A tryptophan, broad, flat and greasy with one polar edge, is the most distinctive feature of this site. It belongs to the target, a DUF4411 domain-containing protein from an unclassified Parcubacteria group. The binder is a minibinder of 83 residues. Both the structures and the binding outcomes here are computer estimates drawn from predicted interfaces; nobody has measured them.

Target sequence: MTRPTSTESVYVIDTNILIGFDIWHPFKNCPDFWVKLESAIKDGKVILLDVVVDEVRPYNLGLTKWLKKQKDNGLIIKISDEVREEAVRINNQYKMINQNTGNSIADTYVIAFALLNGVGIFTRESPRKYSNQLYKIPDVCDKFGIAYKRSPAEIMSFIGINSINYT

Starting binder: QSEKDRQELRMFMFEVAFLVGDNVEDAPEEDKELVNKLKSEVPSAEFVQDGDIYTAKLTWKGQEFEFEMTKEAYDQLSRIFSQ

This is the structural model for those sequences.
Amino acid sequence: MTRPTSTESVYVIDTNILIGFDIWHPFKNCPDFWVKLESAIKDGKVILLDVVVDEVRPYNLGLTKWLKKQKDNGLIIKISDEVREEAVRINNQYKMINQNTGNSIADTYVIAFALLNGVGIFTRESPRKYSNQLYKIPDVCDKFGIAYKRSPAEIMSFIGINSINYT
Amino acid sequence: QSEKDRQELRMFMFEVAFLVGDNVEDAPEEDKELVNKLKSEVPSAEFVQDGDIYTAKLTWKGQEFEFEMTKEAYDQLSRIFSQ
């Protein structure tokens, strides 16, 4: 499917987006949100990668069950060896991974996937503040011309969520 | 209308907390502008824990709203208002 002509493209969702949604849109209070997110994934508008799912530490049982459902329904994309190789090249050029903690490994896969497939990224990350810091998703996206969205309103609108009823 | 305002305030809180996460000081200036806007529109914010129940009580648009929330959302929001 080619890029929509008027508004929409395809976006990979990073780990911190899911965590933020779990914290603020818990399944008990916002079940419609998760149905609509699933629909966006089924429609191919949002991509959920295996490396992102493996990194998530859900704060409640609902996210764990929802992720299992997506896996059982075949909606989680397994990254290829080509993506893994590209992630290594990206990190060699723009170091993102904290060698002591392993932090940001999944970020390199998300960027590599987006680059090789011509899709954008949903991320909560902000650009680094100082040039001596490790590269963050927006920094690397700017280097490669990869579109990204950080605004929760823009992300939710893209998913088709214009209002949320919290109880 | 009161309930509509309550839902709008909760969405506003989410948008700000989602962007700044755990550390407002390190946020980029555009995110800090949203923090400042939220704090300027909410002149009174009270955070109460009663056992496992986490409640934020906020004054917005001259009205008082209460929100039971996850511990994590409560912590993020209280941190925003403690700056």

The tryptophan is the target's W24. In the starting model, the binder's helix 1 lays R10, M13, F14 and A17 against it, and helix 3 adds A73 and Q76. F14 and F18 also reach the target's F21 and P152. At the edge, the binder's acids E30 and D31 pair with the target's R150. This start is the first baseline. Each step changes several residues at once, so try to guess each outcome before reading the answer.

Step 1: two phenylalanines, two acids

Does the F14L, F18Q, D31Y, E72W variant hold on to the target more tightly?

Prediction: Seemingly not; its grip loosens by a large margin, and the baseline stays. F14 and F18 in helix 1 fill the greasy ground around the target's W24, F21 and P152. In helix 2, D31 pairs with R150; in helix 3, E72 rests on I23 and Y59. The model finds no trustworthy placement for the variant, so its new contacts cannot be read. One likely reason is that glutamine is too polar for F18's nonpolar surroundings.

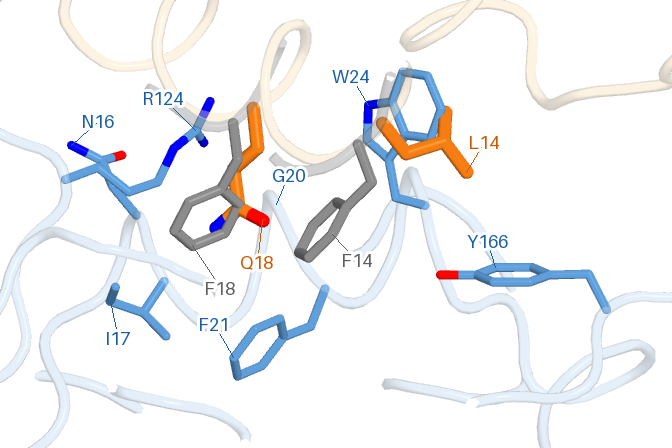
Close-up of F14L and F18Q laid onto the earlier pose, old side chains gray, new ones orange and target residues blue, among them F21, W24 and R124. These views use one predicted model apiece and draw its polar contacts as dashes; only those that persist from model to model count as bonds in the text.

Step 2: the end of helix 1 and a loop

May I ask you to tell me whether the L19A, P28V variant binds the target less or more avidly than the baseline?

Prediction: Less avidly, by a plain margin, so the baseline stays. L19, in helix 1, rests on the target's R150 and P152. Alanine loses P152 and keeps only a faint touch on R150, probably because it is so much smaller. In the loop, P28 touches S126, and valine does the same.

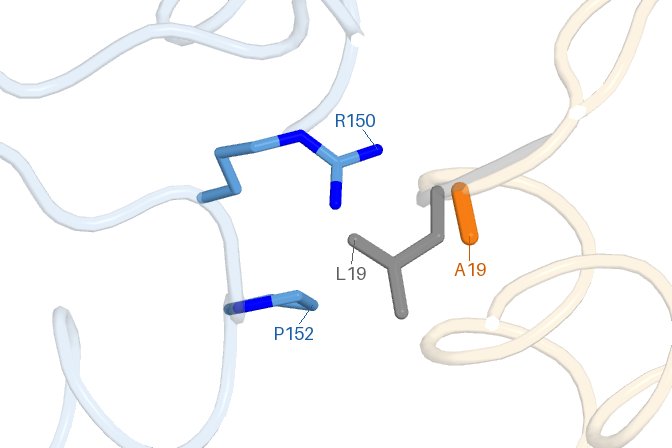
Close-up of L19A with the target's R150 and P152.

Step 3: four places around the tryptophan

Would R6V, F14L, A17M, A73F hurt how this binder sticks to the target?

Prediction: Yes, it's expected to hurt, and badly; the baseline stays. In helix 1, L14 keeps W24 and P152 but loses F14's contacts with F21, H25 and M156, perhaps because leucine is smaller. M17, also in helix 1, and F73, in helix 3, still touch W24, as the alanines did. R6's slight contact with Y166 and T167 vanishes with valine. The whole binder also shifts, so no single substitution can be blamed.

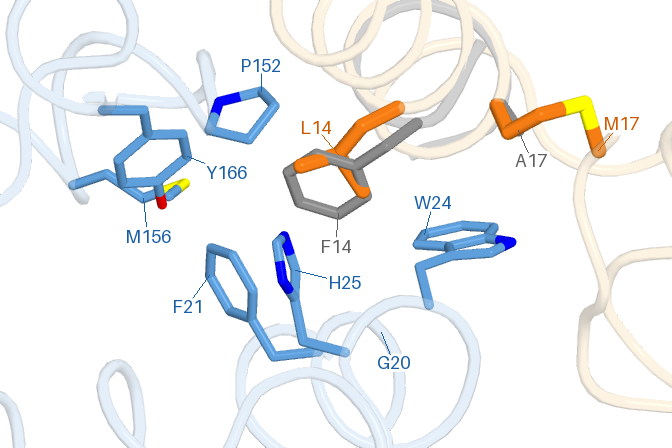
Close-up of F14L and A17M with target residues including F21, W24, H25 and M156.

Step 4: a larger ring at position 19

Would ordering L19Y, E72I give me a better binder than I have now?

Prediction: No, a much worse binder, and the baseline stays. Y19 keeps L19's contacts with R150 and P152, then adds S151, including a hydrogen bond to its backbone. In helix 3, I72 keeps E72's contact with I23 but loses Y59. Elsewhere, Q7 drops its hydrogen bond to the backbone of Y166. The gains at position 19 don't fit so large a fall, and the contacts leave much of it unexplained.

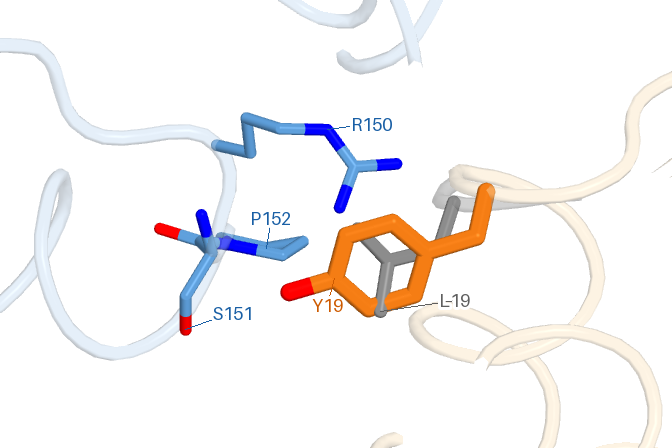
Close-up of L19Y with the target's R150, S151 and P152.

Step 5: neighbors in helix 1

Does the F14S, E15L variant grip the target more tightly?

Prediction: Seemingly not; its grip loosens greatly, and the baseline stays. F14 touches F21, W24, H25, P152 and M156, while its neighbor E15 rests on P152. No reliable docked position emerges for the variant. Serine is small and polar, so it probably cannot replace a phenylalanine on this nonpolar surface. What leucine does at position 15 stays unclear.

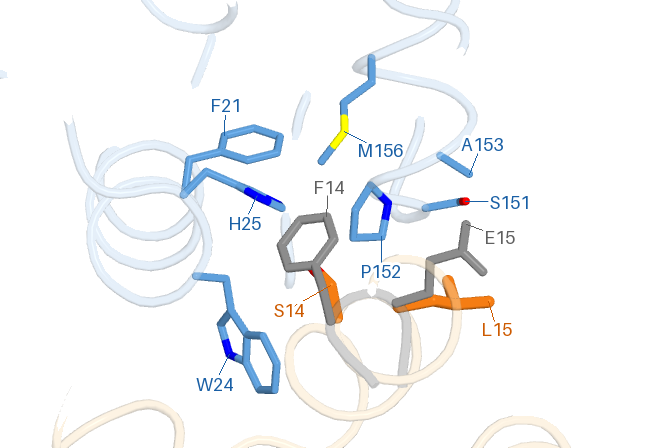
Close-up of F14S and E15L with target residues including F21, W24, P152 and M156.

Step 6: arginine and methionine give way

May I ask you whether the R10Y, M11Q variant binds the target less or more avidly than the baseline?

Prediction: More avidly, by a plain margin. The baseline now carries Y10 and Q11. Both sit in helix 1. Y10 keeps everything R10 had: contact with W24 and Y166, and a hydrogen bond to the backbone of W24. Q11 still touches M156, as M11 did. Tyrosine's aromatic ring may suit the target's two aromatic residues better than arginine's charged chain, but the contact list barely changes and cannot settle it.

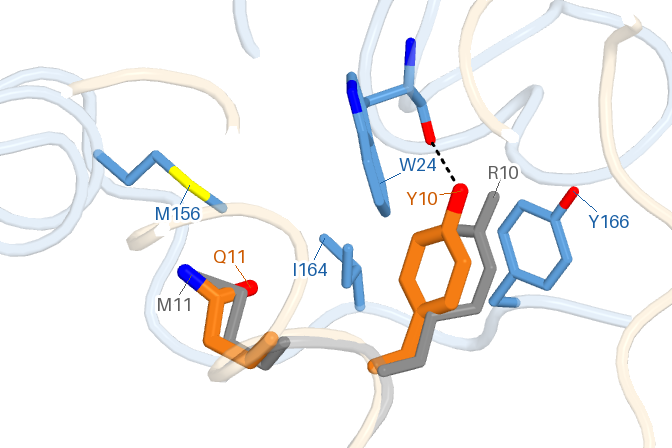
Close-up of R10Y and M11Q with the target's W24, M156, I164 and Y166.

Step 7: polar swaps and a histidine

Would Q7H, E15Q, D31A, A73H hurt how this binder sticks to the target?

Prediction: Yes, it's predicted to hurt a great deal, and the baseline stays. In helix 1, Q7 touches N165 and Y166 and hydrogen-bonds to the backbone of Y166, while E15 rests on P152. D31, in helix 2, pairs with R150, and A73, in helix 3, touches W24. The variant gets no dependable pose. Alanine has no charge to offer R150, which may be part of the trouble.

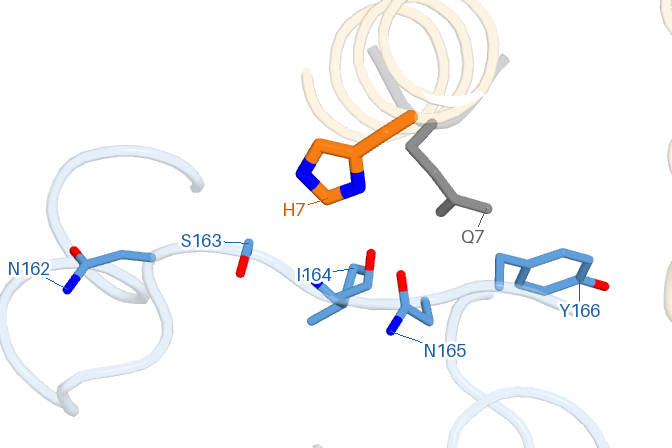
Close-up of Q7H laid onto the earlier pose, with target residues including I164, N165 and Y166.

Step 8: charge moves into helix 1

Would ordering F14D, L19R, D31Q, E72V give me a better binder than I have now?

Prediction: No, a far worse binder; the baseline stays. F14 and L19 are helix 1's greasy contacts with P152, and L19 also lies on R150. D31 pairs with R150 from helix 2, and E72 meets I23 and Y59 from helix 3. The model cannot place the variant with confidence. R19 would bring positive charge towards the positive R150, just as Q31 removes the negative partner, a likely handicap.

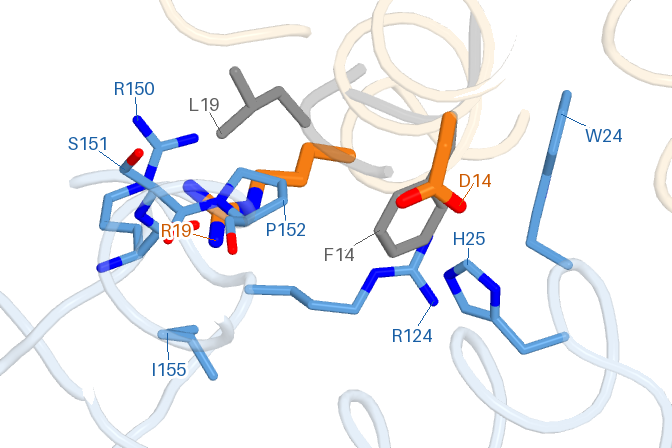
Close-up of F14D and L19R laid onto the earlier pose, with target residues including W24, H25, R150 and P152.

Step 9: two close relatives

Does the M13L, F18Y variant hold the target more tightly?

Prediction: Seemingly not; its grip loosens by a plain margin, and the baseline stays. Both residues are in helix 1. L13 still touches W24, as M13 did. Y18 keeps I17, G20, R124 and P152 but loses F21. Tyrosine's added hydroxyl is perhaps unwelcome in this mostly greasy spot, though M13L could share the blame.

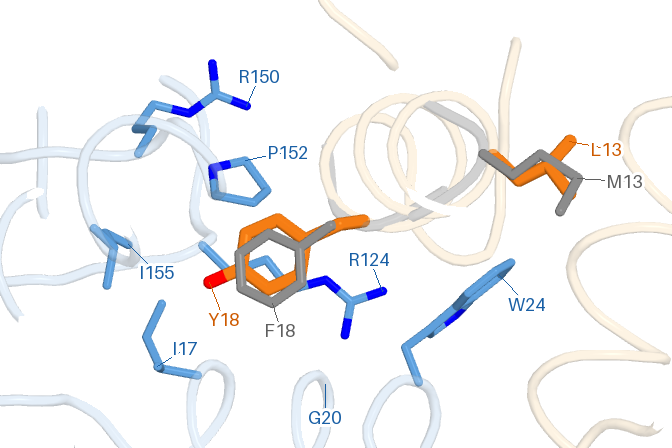
Close-up of M13L and F18Y with target residues including I17, G20, W24 and R124.

Step 10: arginine returns, in new company

May I ask you to say whether the Y10R, F14L, A17L, D31M variant binds less or more avidly than the baseline?

Prediction: Less avidly, by a wide margin, so the baseline stays. Y10, F14 and A17 all meet W24 from helix 1, and D31 pairs with R150 from helix 2. The variant's pose is too uncertain to read. M31 has no charge for R150, which probably costs something, but the step cannot divide the loss among its four substitutions.

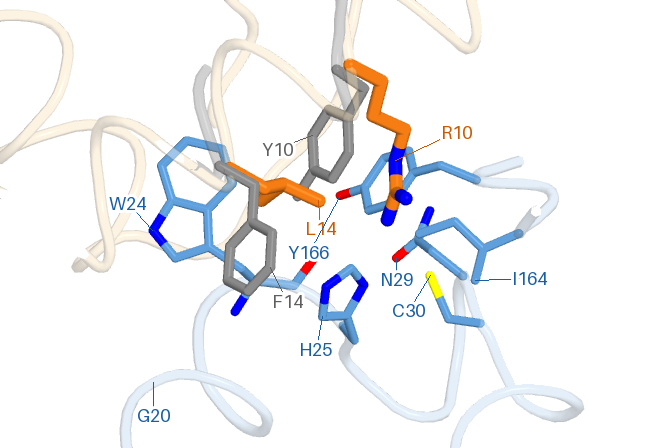
Close-up of Y10R and F14L laid onto the earlier pose, with target residues including W24, H25 and Y166.

Step 11: polar residues turn greasy

Would Q7M, Y10M, E15L, Q76I hurt how this binder sticks to the target?

Prediction: Yes, severely, by this estimate; the baseline stays. Q7 and Y10, in helix 1, hydrogen-bond to the backbones of Y166 and W24, and Q76, in helix 3, hydrogen-bonds to W24. E15 rests on P152. No convincing pose comes back. The new side chains are poor replacements for those hydrogen bonds, which is a plausible reason for the fall.

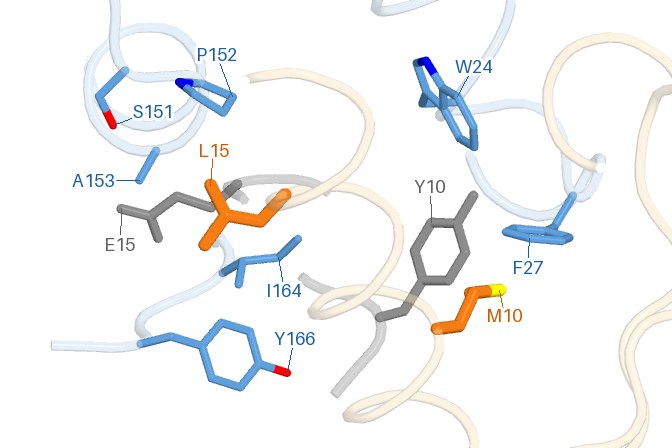
Close-up of Y10M and E15L with target residues including W24, P152, A153 and Y166.

Step 12: both ends and the middle

Would ordering E3Q, Q7N, F14M, Q76E give me a better binder than I have now?

Prediction: Yes, a better binder, by a plain margin. The baseline now carries Q3, N7, M14 and E76. In helix 1, E3 only grazed Y166, whereas Q3 hydrogen-bonds to its backbone. N7 keeps that backbone bond and N165, and adds contact with I164. M14 gives up F21 but keeps W24, H25, P152 and M156. In helix 3, E76 keeps Q76's hydrogen bond to W24 and gains a salt bridge with R124, a sensible pairing of opposite charges that may help.

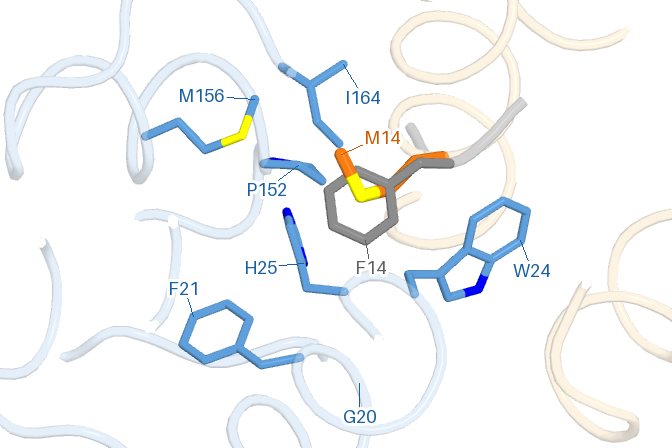
Close-up of F14M with target residues including F21, W24, H25, P152 and M156.

Step 13: two charged residues in helix 1

Does the R6H, E15Y variant cling to the target more tightly?

Prediction: Seemingly not; its grip loosens greatly, and the baseline stays. R6 now hydrogen-bonds to the backbone of Y166; H6 merely grazes N29. E15 hydrogen-bonds to S151 and the backbone of A153, but Y15 lies on Y166 instead. The binder shifts as a whole and loses other bonds near Y166. Bulky tyrosine may not fit where glutamate sat.

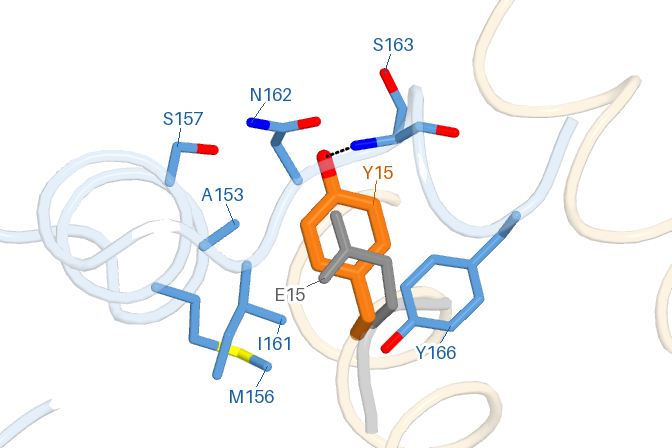
Close-up of E15Y, the old binder laid onto the new pose, with target residues including A153, M156 and Y166.

Step 14: smaller at 10, flexible at 18

May I ask you whether the Y10V, F18M variant binds the target less or more avidly than the baseline?

Prediction: Less avidly, by a plain margin; the baseline stays. Both are in helix 1. V10 keeps Y166 but loses W24, its backbone hydrogen bond and I164, as expected of a smaller side chain with no polar group. M18 keeps all of F18's contacts and gains a hydrogen bond from its own backbone to R124. The visible losses therefore sit mainly around position 10.

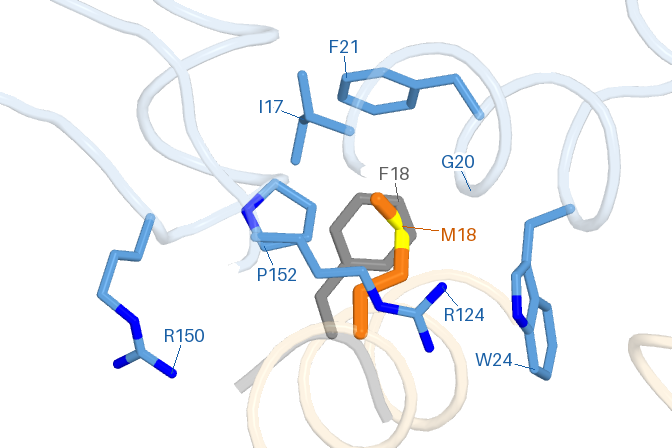
Close-up of F18M with target residues including F21, W24, R124 and P152.

Step 15: a tryptophan for an alanine

Would M13E, E15M, A17W, D31Q hurt how this binder sticks to the target?

Prediction: Yes, a large loss is expected, and the baseline stays. M13 and A17 meet W24 from helix 1, E15 bonds with S151 and the backbone of A153, and D31 pairs with R150 from helix 2. The model offers no pose worth trusting. E13 would put charge where a greasy side chain met W24, and that may well count against it.

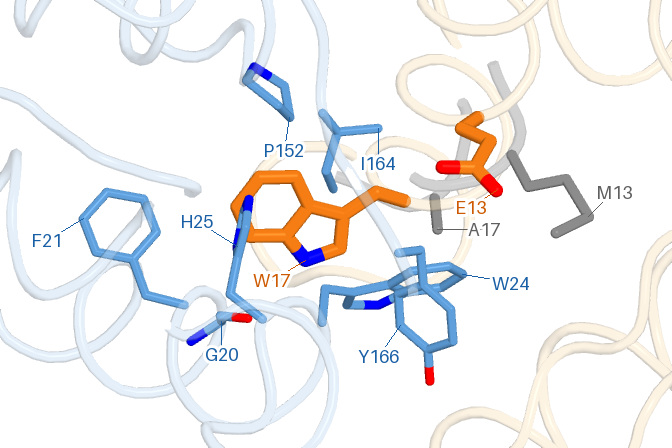
Close-up of M13E and A17W laid onto the earlier pose, with target residues including F21, W24, H25 and P152.

Step 16: an acid at position 18

Would ordering R6M, M14W, F18D, D26Q give me a better binder than I have now?

Prediction: No, a far worse binder; the baseline stays. In helix 1, D18 gains a salt bridge with R124 but loses I17, G20, F21 and W24, which fits a small charged group facing a nonpolar patch. W14 keeps M14's contacts and adds F21. M6 touches Y166 without R6's hydrogen bond. In the loop, Q26 loses D26's salt bridge with K129.

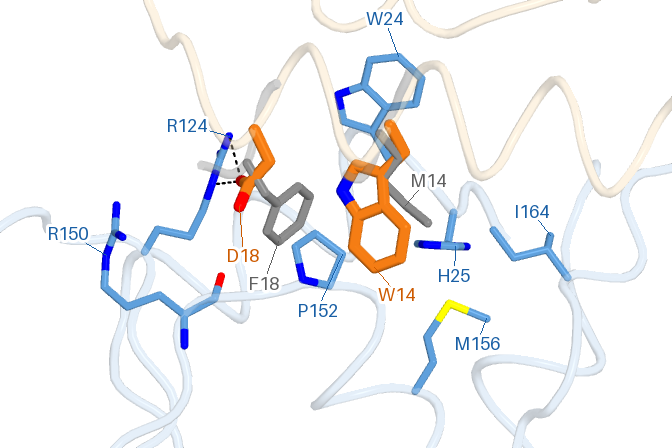
Close-up of M14W and F18D with target residues including W24, H25, R124 and P152.

Step 17: two new acids

Does the N7D, A17E variant hold on to the target more tightly?

Prediction: Seemingly not; its grip loosens by a plain margin, and the baseline stays. Both are in helix 1. D7 keeps I164 and the backbone of Y166 but loses N165 and the backbone bond to I164. E17 keeps W24 and gains a salt bridge with R124. That gain doesn't rescue the variant; perhaps aspartate's charge suits position 7 less well than neutral asparagine.

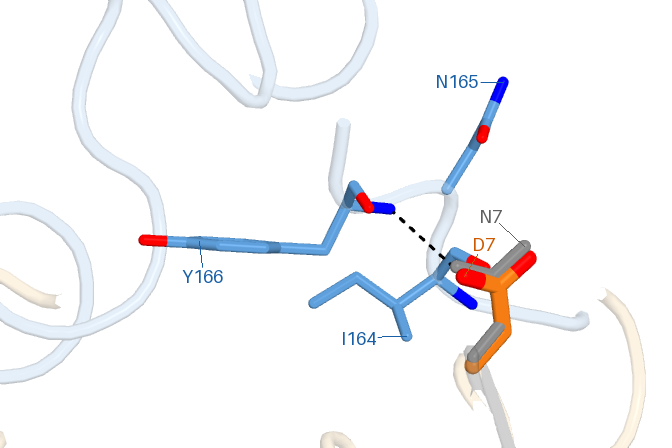
Close-up of N7D with the target's I164, N165 and Y166.

The design to keep

The best design overall is the one from step 12, with Q3, N7, Y10, Q11, M14 and E76. It is predicted to bind far better than the start.

Final binder: QSQKDRNELYQFMMEVAFLVGDNVEDAPEEDKELVNKLKSEVPSAEFVQDGDIYTAKLTWKGQEFEFEMTKEAYDELSRIFSQ

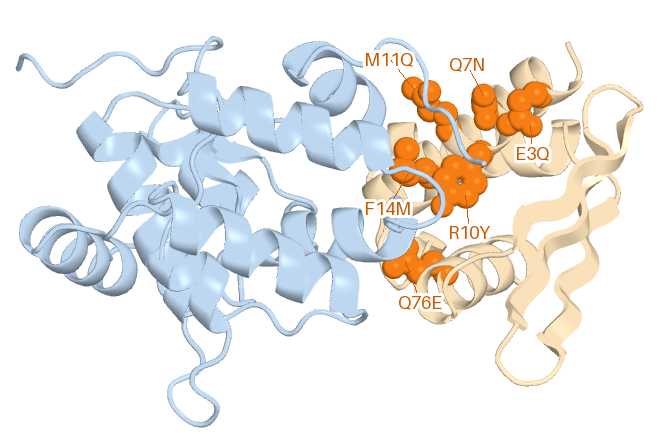
The whole final complex, target pale blue and binder pale orange, with the side chains that differ from the start as orange spheres.

What this target wants from a binder

The predictions favor a helix 1 that covers W24 with greasy side chains. Position 18 favors phenylalanine: glutamine, tyrosine, methionine and aspartate all appear in weaker variants. Position 14 accepts phenylalanine or methionine, while leucine, serine, aspartate and tryptophan appear only in much weaker ones. Position 10 favors tyrosine, which joins aromatic contact to a backbone hydrogen bond. Positions 17 and 73 favor small alanine, and 13 favors methionine.

Around that core, polar partners matter. Asparagine at 7 suits the stretch from I164 to Y166. E15 and D31 lie near S151 and R150, and every replacement tried at either position comes with a large predicted loss. Glutamate at 76 can reach both W24 and R124. L19 and E72 also look worth keeping.

Avoid charge in the greasy patch, and don't trust an added contact by itself: Y19, E17 and D18 each gain one in a weaker variant. Since every step combines substitutions, these are leanings for each position, not proofs.